# Replacements in a minibinder against a Metabacillus PqqD family chaperone

The target is a PqqD family peptide modification chaperone from Metabacillus.

Target sequence: MINKKPVLDYLINIKKAGKDTYLIRGRESWVLNDVAEEVCMLATGKNTVGEMSKLISTKFNEKENVVQDDIKDLLLYFERENIIKF

Starting binder sequence: GKLKTLYLYFTLISGEETDGTLPILQFNSDVSKSAIKRILKGFFKIIEDDDDAEVDIEGNTATVRSNGKETTYRIEKEFEEVQ

The predicted pose of the binder on its target:
Amino acid sequence: MINKKPVLDYLINIKKAGKDTYLIRGRESWVLNDVAEEVCMLATGKNTVGEMSKLISTKFNEKENVVQDDIKDLLLYFERENIIKF
Amino acid sequence: GKLKTLYLYFTLISGEETDGTLPILQFNSDVSKSAIKRILKGFFKIIEDDDDAEVDIEGNTATVRSNGKETTYRIEKEFEEVQ
Repeated sequence: MINKKPVLDYLINIKKAGKDTYLIRGRESWVLNDVAEEVCMLATGKNTVGEMSKLISTKFNEKENVVQDDIKDLLLYFERENIIKF
Repeated sequence: GKLKTLYLYFTLISGEETDGTLPILQFNSDVSKSAIKRILKGFFKIIEDDDDAEVDIEGNTATVRSNGKETTYRIEKEFEEVQ
């Protein structure tokens, strides 16, 4: 998946309430932490998973390989929920 | 640590709202009662346009008072081990 370019489902609305970020699609909703929010913001179809990992590791001052593993797991969940497509 | 996925399910017990599931992605930790209250208040701000919703949690039950109405949910937690 490292070279795939995920795209957020266009039916997803991103809303913020205080420090929490919500994905809203009809009656479905998800609450994101700060890393998951960044993945959604980068899921434009223009960034590979590898590029996301690098950008996020820099932003959160974490090791790139650790971030990459975490993001891969998150993206699999998002795909199962049809939140993203590869 | 590794990211973990926490799912919280809110099943309507009473009130006029339709059943809703509010999955919560929490990485690296469980979710406290105060965090659940914050999340439910934010949810009602978004869906009900109510900045002043009140939330009480007793055991596995959340009661939300919004716009003069009371809605009660059962809270269920599920952890998905990713690795």

Every structure and every effect on binding below is a computational prediction, not a measurement.

## 1. I24F and R38Y

Predicted binding for the I24F/R38Y mutant is weaker than for the reference, here the starting design. In the reference, binder strand residue Ile24 rests against target Val31, while helix residue Arg38 forms a salt bridge with target Asp20, close to the like-charged Lys19. Tyrosine cannot make that bridge, and phenylalanine adds bulk. The mutant cannot be placed reliably on the target, and either replacement could be responsible.

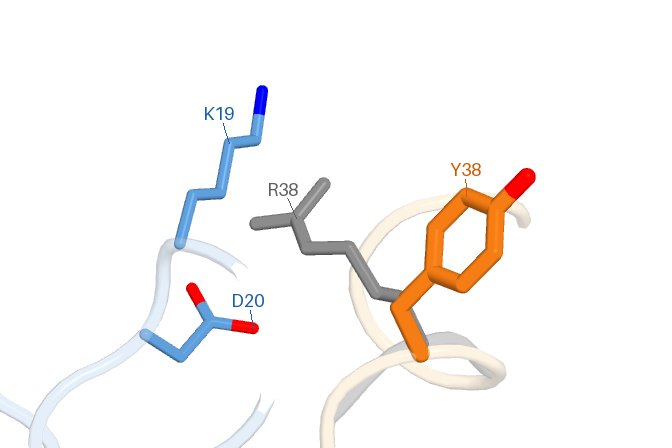
R38Y near target Lys19 and Asp20, overlaid on the earlier pose, with the old side chain gray, the new one orange and target residues blue. Here and below, any dashes link polar atoms that lie close in one sampled model; the text counts only contacts that most of the models share.

## 2. L3V and I39V

The model suggests that L3V with I39V lowers affinity. Binder loop residue Leu3 touches target Asp70, and helix residue Ile39 meets target Val31 while hydrogen-bonding to Tyr22 through its backbone. The mutant has no dependable binding geometry. Each valine removes a carbon, so either may leave a contact underfilled.

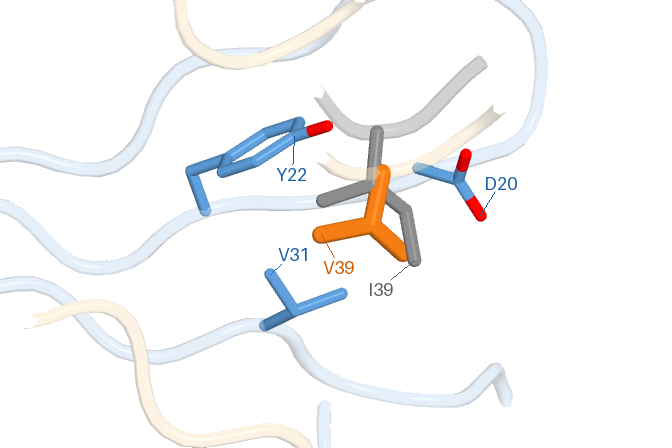
I39V with target Asp20, Tyr22 and Val31.

## 3. G42D

Following G42D, the complex is predicted to be less stable. Gly42, in the binder helix, only grazes target Ala17 and Tyr22, and with aspartate there the binder's position becomes uncertain. There may be little room for a side chain, especially an acidic one near target Asp20.

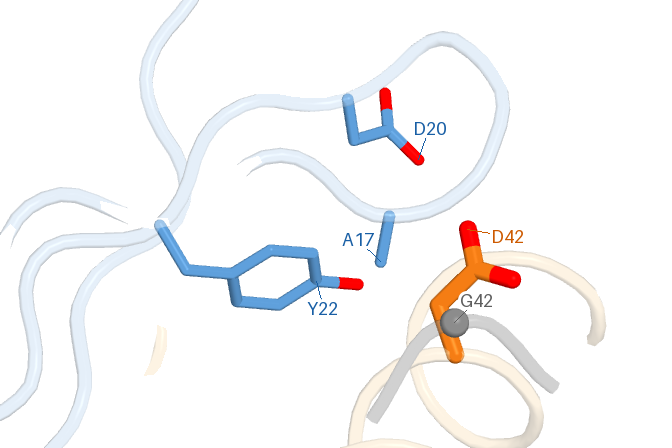
G42D with target Ala17, Asp20 and Tyr22.

## 4. R38K and G42S

Computed binding for R38K/G42S falls below the reference, and no clear binding mode emerges. Lysine keeps binder Arg38's charge but lacks the guanidinium group that pairs with target Asp20. Serine puts a side chain where binder Gly42 skims target Ala17 and Tyr22. Crowding would fit both replacements at 42, but this one is not isolated.

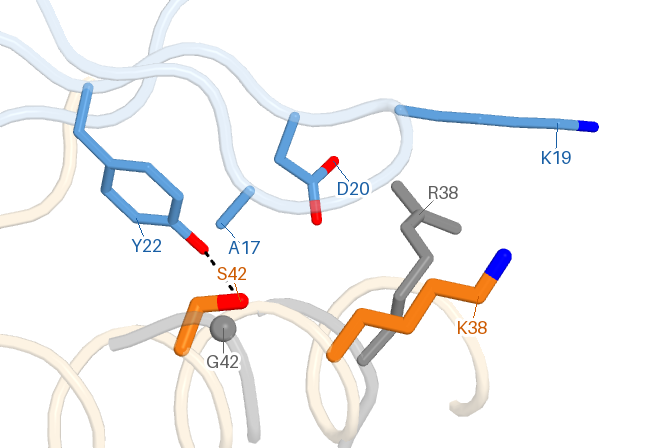
R38K and G42S with target Ala17, Lys19, Asp20 and Tyr22.

## 5. E16D and G20I

The model suggests that E16D with G20I leaves affinity much higher, and this mutant becomes the reference. Neither binder position, 16 in a loop or 20 in a strand, consistently touches the target before or after. Elsewhere, binder Leu3 reaches target Tyr77, binder Tyr7 switches from packing to hydrogen bonding with that ring, and binder Leu25 gains target Leu32. Isoleucine favors strands more than glycine does and may steady the binding edge, though the replacements cannot be credited separately.

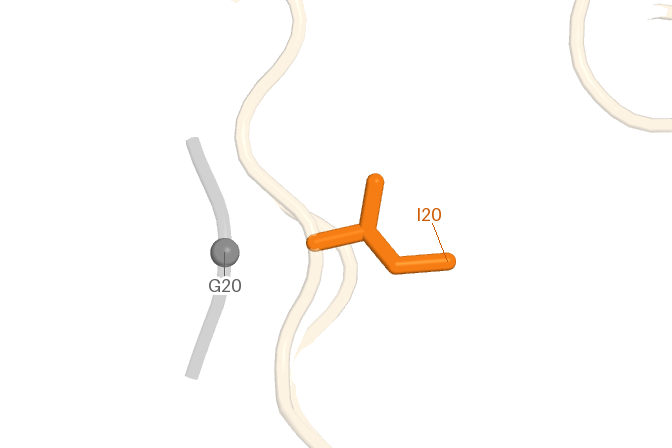
G20I, with no target residue close enough to draw.

## 6. L3F

Following L3F, the modelled complex is less stable. Binder Leu3 now lies against Asp73, Leu74 and Tyr77 on a target helix. Phenylalanine touches Asp70 instead, and binder Tyr7 loses its hydrogen bond to target Tyr77. The rigid ring may suit this surface less well than leucine does.

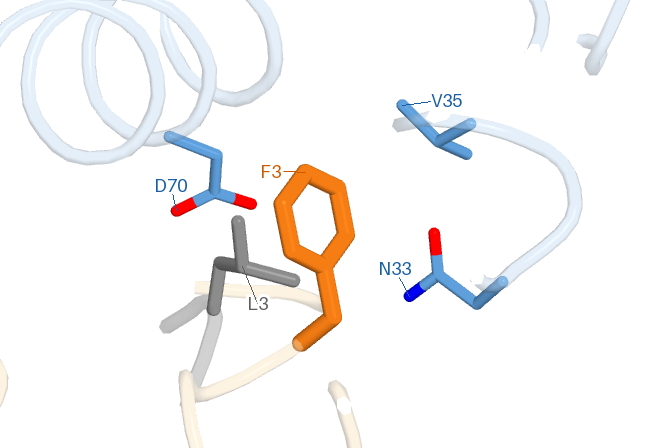
L3F with target Asn33, Val35 and Asp70, the old binder overlaid on the new pose.

## 7. E17T

Predicted binding for E17T is far weaker than for the reference. Neither glutamate nor threonine at this binder loop position makes a lasting target contact. Binder Leu3 loses target Tyr77, but the contacts do not explain so large a drop.

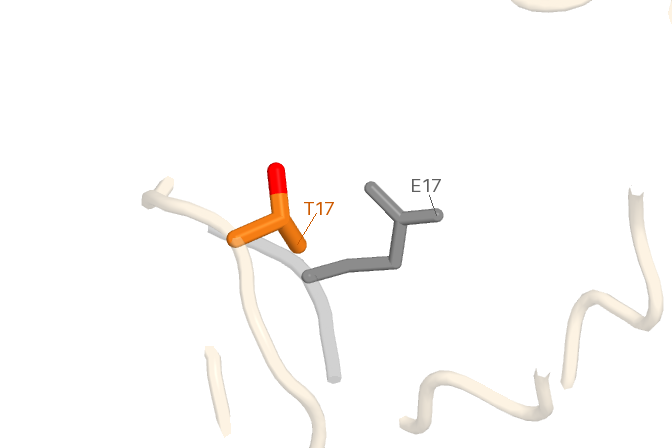
E17T, with no target residue close enough to draw.

## 8. R38Q and Q83M

The model suggests that R38Q with Q83M sharply lowers affinity, and it finds no reliable placement. Neutral glutamine cannot keep binder Arg38's salt bridge to target Asp20, while the binder's terminal Gln83 only brushes target Leu76. The bridge is the likelier cause, although Arg38 is never replaced alone.

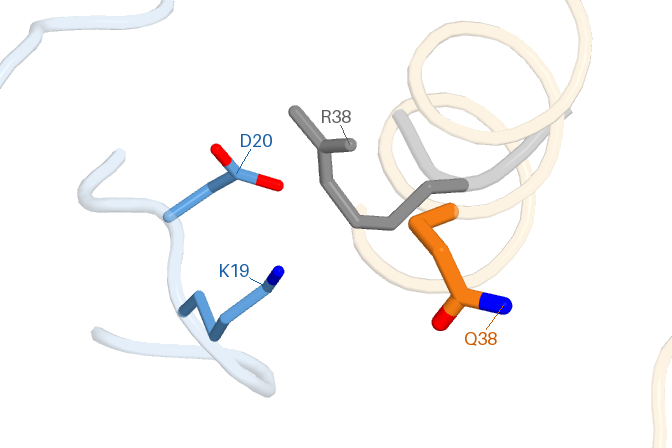
R38Q with target Lys19 and Asp20.

## 9. I24N

Following I24N, the complex is predicted to be much less stable. Binder Ile24 provides a nonpolar partner for target Val31, and with asparagine the binding geometry is unresolved. Asparagine is polar and a poor strand former, so it may weaken both the contact and the strand. With the earlier phenylalanine mutant, this hints that aliphatic shape matters here.

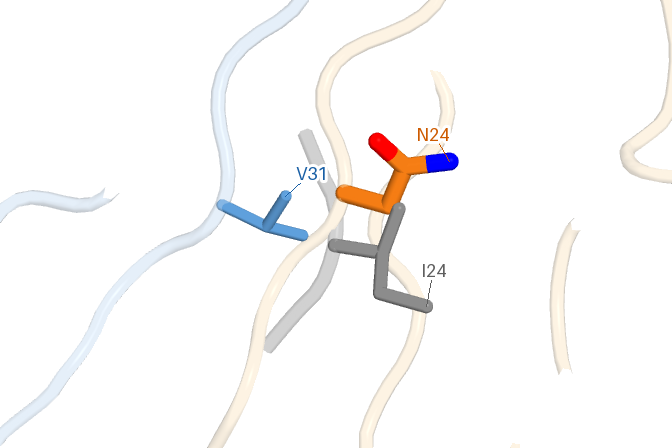
I24N with target Val31.

## 10. L25F

Computed binding for L25F is weaker than for the reference. Binder Leu25 pairs its backbone with target Val31 and nestles against Leu32, Tyr77 and Phe78. Phenylalanine keeps only a faint touch on Val31. Binder Phe27 gains target Asn33 and binder Val82 gains target Asp73, but binder Leu3 loses target Tyr77. The ring is probably too bulky for the leucine's place.

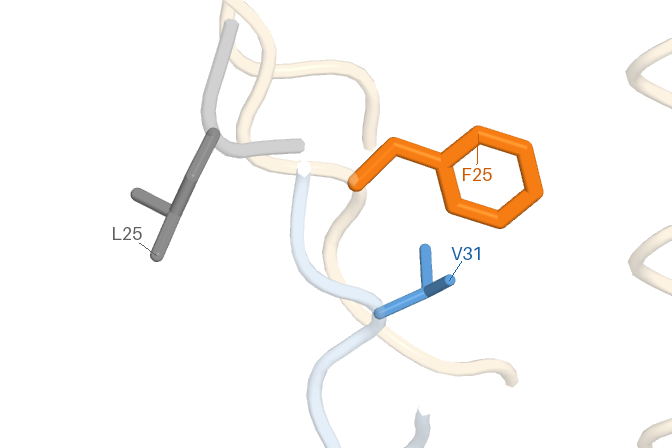
L25F with target Val31, the old binder overlaid on the new pose.

## 11. L22F and F27T

The model suggests that L22F with F27T leaves affinity far lower. Binder strand residue Leu22 sits against target Ser29 and Val31, and loop residue Phe27 against target Asp70. The mutant has no trustworthy docked position. Added bulk at 22 or lost aromatic surface at 27 could account for that.

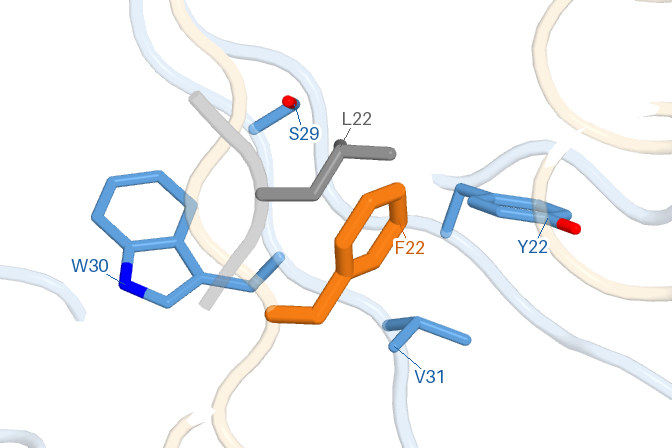
L22F with target Tyr22, Ser29, Trp30 and Val31.

## 12. I46V

Following I46V, the modelled complex is about equally stable, and the reference stays. Binder helix residue Ile46 covers target Lys15, Ala17, Tyr22 and Ile24, whereas valine keeps only Lys15 and Tyr22. Binder Phe43 gains a backbone hydrogen bond to target Tyr22, which may offset the lost packing.

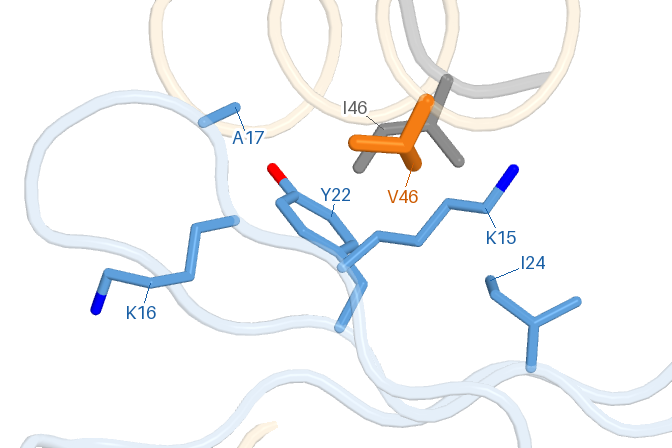
I46V with target Lys15, Lys16, Ala17, Tyr22 and Ile24.

## 13. T5V and K37R

Predicted binding for T5V/K37R is stronger, making this the new reference. Binder strand position 5 touches target Tyr77 before and after, while helix position 37 has no persistent contact either way. Binder Tyr7 gains a hydrogen bond to target Arg80. Exchanging threonine's hydroxyl for a methyl plausibly suits the Tyr77 ring, but K37R could also contribute.

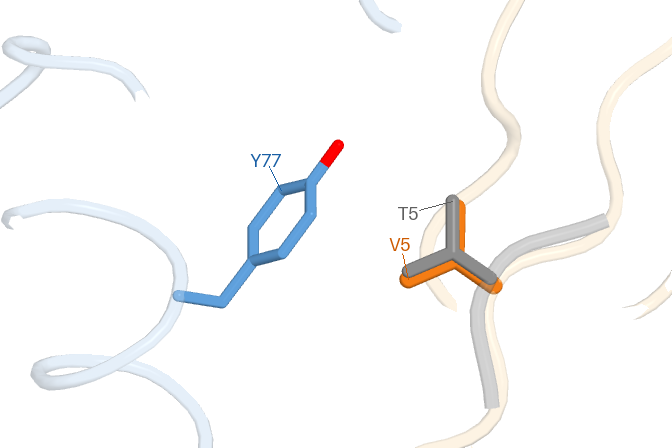
T5V with target Tyr77.

## 14. L25F

The model suggests that L25F, on this updated reference, greatly lowers affinity. Binder Leu25 here makes backbone hydrogen bonds with target Val31 and Asn33 and fits against Leu32, Tyr77 and Phe78. With phenylalanine, the binder cannot be positioned with confidence. The repeated loss supports a size limit at this site.

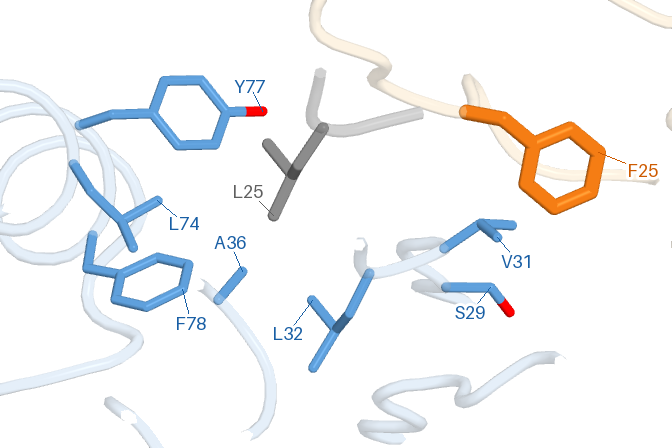
L25F with target residues including Val31, Leu32, Tyr77 and Phe78, overlaid on the earlier pose.

## 15. D19T

Following D19T, the complex is predicted to be more stable, so the replacement is carried forward. Neither side chain at this binder strand position holds a target contact. Binder Leu22 gains contact with target Trp30 and Val31, and binder Phe43 with target Tyr22. Binder Tyr7, Leu25 and Ile46 lose their links to target Tyr77, Leu32 and Ala17, respectively. Threonine's preference for strands may help, but the contacts give no direct explanation.

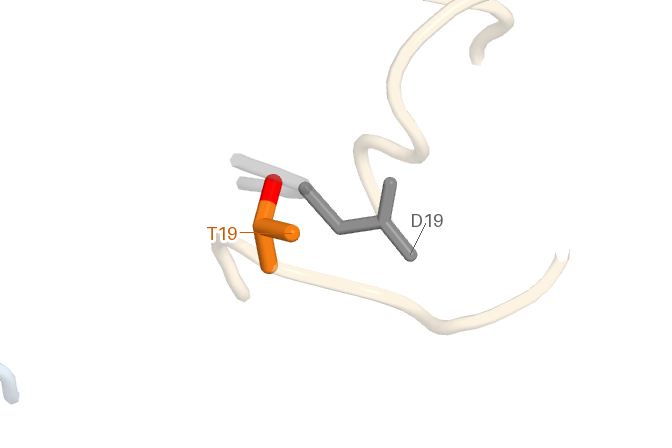
D19T, with no target residue close enough to draw.

## 16. L25S and F27Y

Computed binding for L25S/F27Y is far below the reference. Binder Leu25 pairs with target Val31 and contacts Tyr77 and Phe78, while binder Phe27 meets target Asn33 and Asp70. Neither new residue stays in contact, and the binder shifts. Binder Ile46 regains target Ala17, but binder Leu3, Tyr7 and Leu22 all lose contacts. Serine is probably too small and polar for the aromatic patch, though F27Y may share the blame.

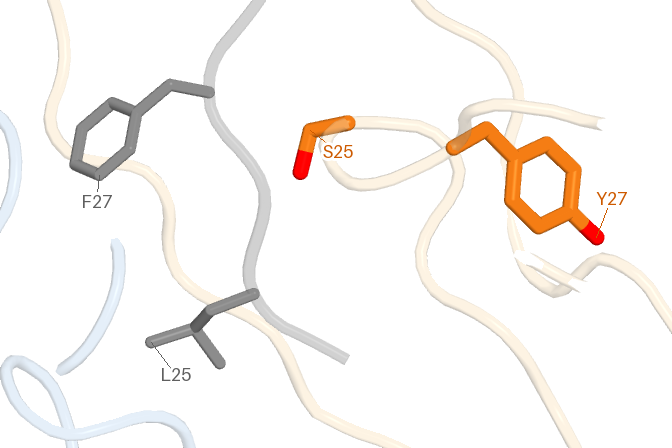
L25S and F27Y, the old binder overlaid on the new pose, with no target residue close enough to draw.

## 17. L3F and T18L

The model suggests that L3F with T18L lowers affinity. This time binder Phe3 keeps leucine's contacts with target Asp73, Leu74 and Tyr77, and loop position 18 stays clear of the target. Binder Tyr7, Leu25 and Arg38 gain contacts, but binder Leu22 loses target Ser29, Trp30 and Val31. That loss may outweigh the gains, though it cannot be assigned to either replacement.

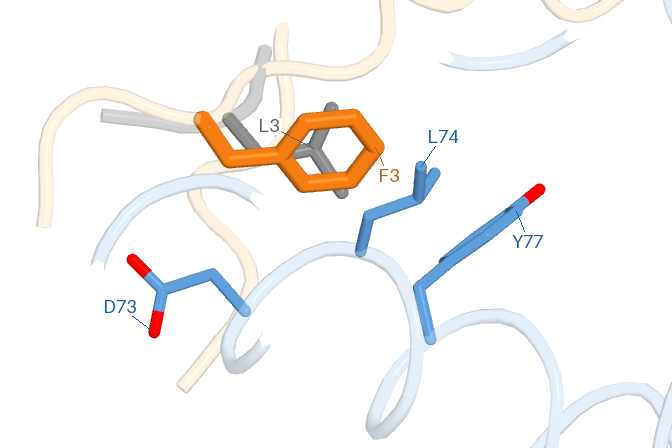
L3F with target Asp73, Leu74 and Tyr77.

## 18. I39L and V82Y

Following I39L and V82Y, the modelled complex is much less stable. Binder Leu39 keeps isoleucine's contacts with target Tyr22 and Val31 and adds Asp20. In the binder's tail, Val82 touches target Tyr77; tyrosine also reaches Leu76 and Arg80 and hydrogen-bonds to the Leu76 backbone.

Other contacts appear too, but binder Leu22 loses target Ser29 and Trp30, and binder Phe43 loses its backbone bond to target Tyr22. The local gains may come at the expense of the central fit, although the size of the drop is unexplained.

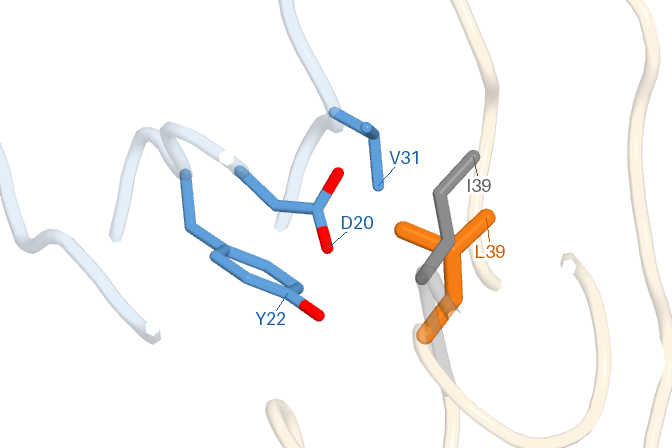
I39L with target Asp20, Tyr22 and Val31.

## 19. P23A

Predicted binding for P23A is about level with the reference, which is retained. Like binder Pro23, alanine touches target Trp30 and pairs its backbone with Val31. It adds a backbone bond to target Ser29, presumably through the amide hydrogen that proline lacks. Binder Thr18 and Ile20 reach target Arg27, and binder Tyr7 bonds to target Tyr77. Binder Leu3 and Phe27 lose target Leu74 and Asp70, respectively, so the changes may cancel.

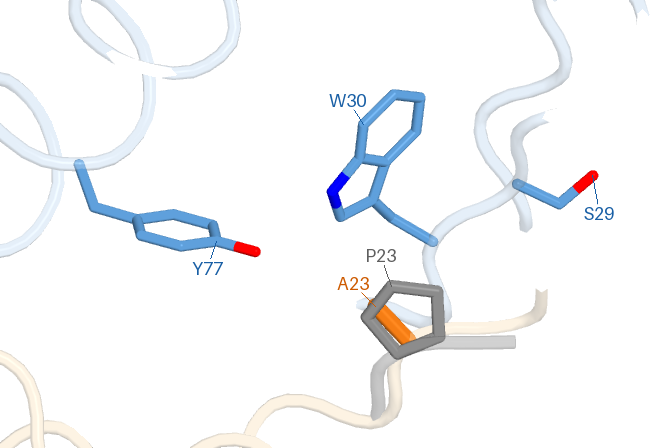
P23A with target Ser29, Trp30 and Tyr77.

## What this target wants from a binder

The best design comes from mutant 15 and carries T5V, E16D, D19T, G20I and K37R. It is predicted to bind far better than the start, with a confidently modelled interface.

Final binder sequence: GKLKVLYLYFTLISGDETTITLPILQFNSDVSKSAIRRILKGFFKIIEDDDDAEVDIEGNTATVRSNGKETTYRIEKEFEEVQ

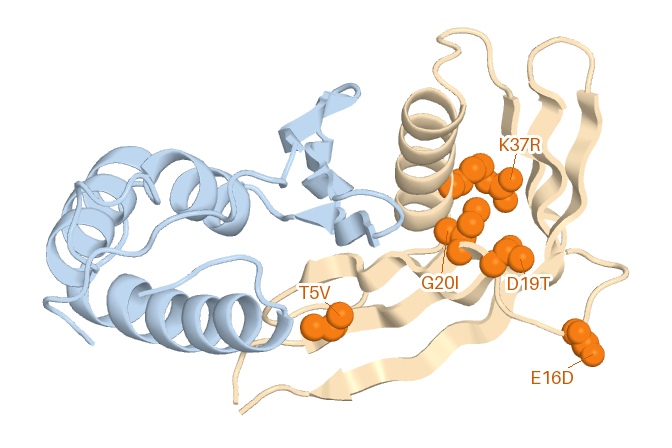
The final complex, with the target pale blue, the binder pale orange and side chains that differ from the start as orange spheres.

The predictions favor a binder strand paired with the target backbone at Val31 and lined with aliphatic side chains: Leu22, Ile24 and Leu25, the last reaching target Tyr77 and Phe78. Binder position 23 accepts proline or alanine. Binder Leu3, Val5 and Val82 supply further nonpolar contact with target Tyr77, while binder Tyr7 and Glu80 offer polar partners for target Arg80. Binder Phe27 covers target Asn33 and Asp70.

On the binder helix, they favor Arg38 opposite target Asp20, Ile39 against target Val31, glycine at 42, and Phe43 and either isoleucine or valine at 46 against target Tyr22. The evidence for Arg38 and Ile39 comes only from paired replacements.

Away from the interface, they favor keeping binder Glu17 and using strand-forming residues at 19 and 20, though the latter is tested only alongside E16D. They argue against phenylalanine at binder positions 3 and 25, asparagine at 24, aspartate at 42, and extra peripheral contacts that come with a looser central strand.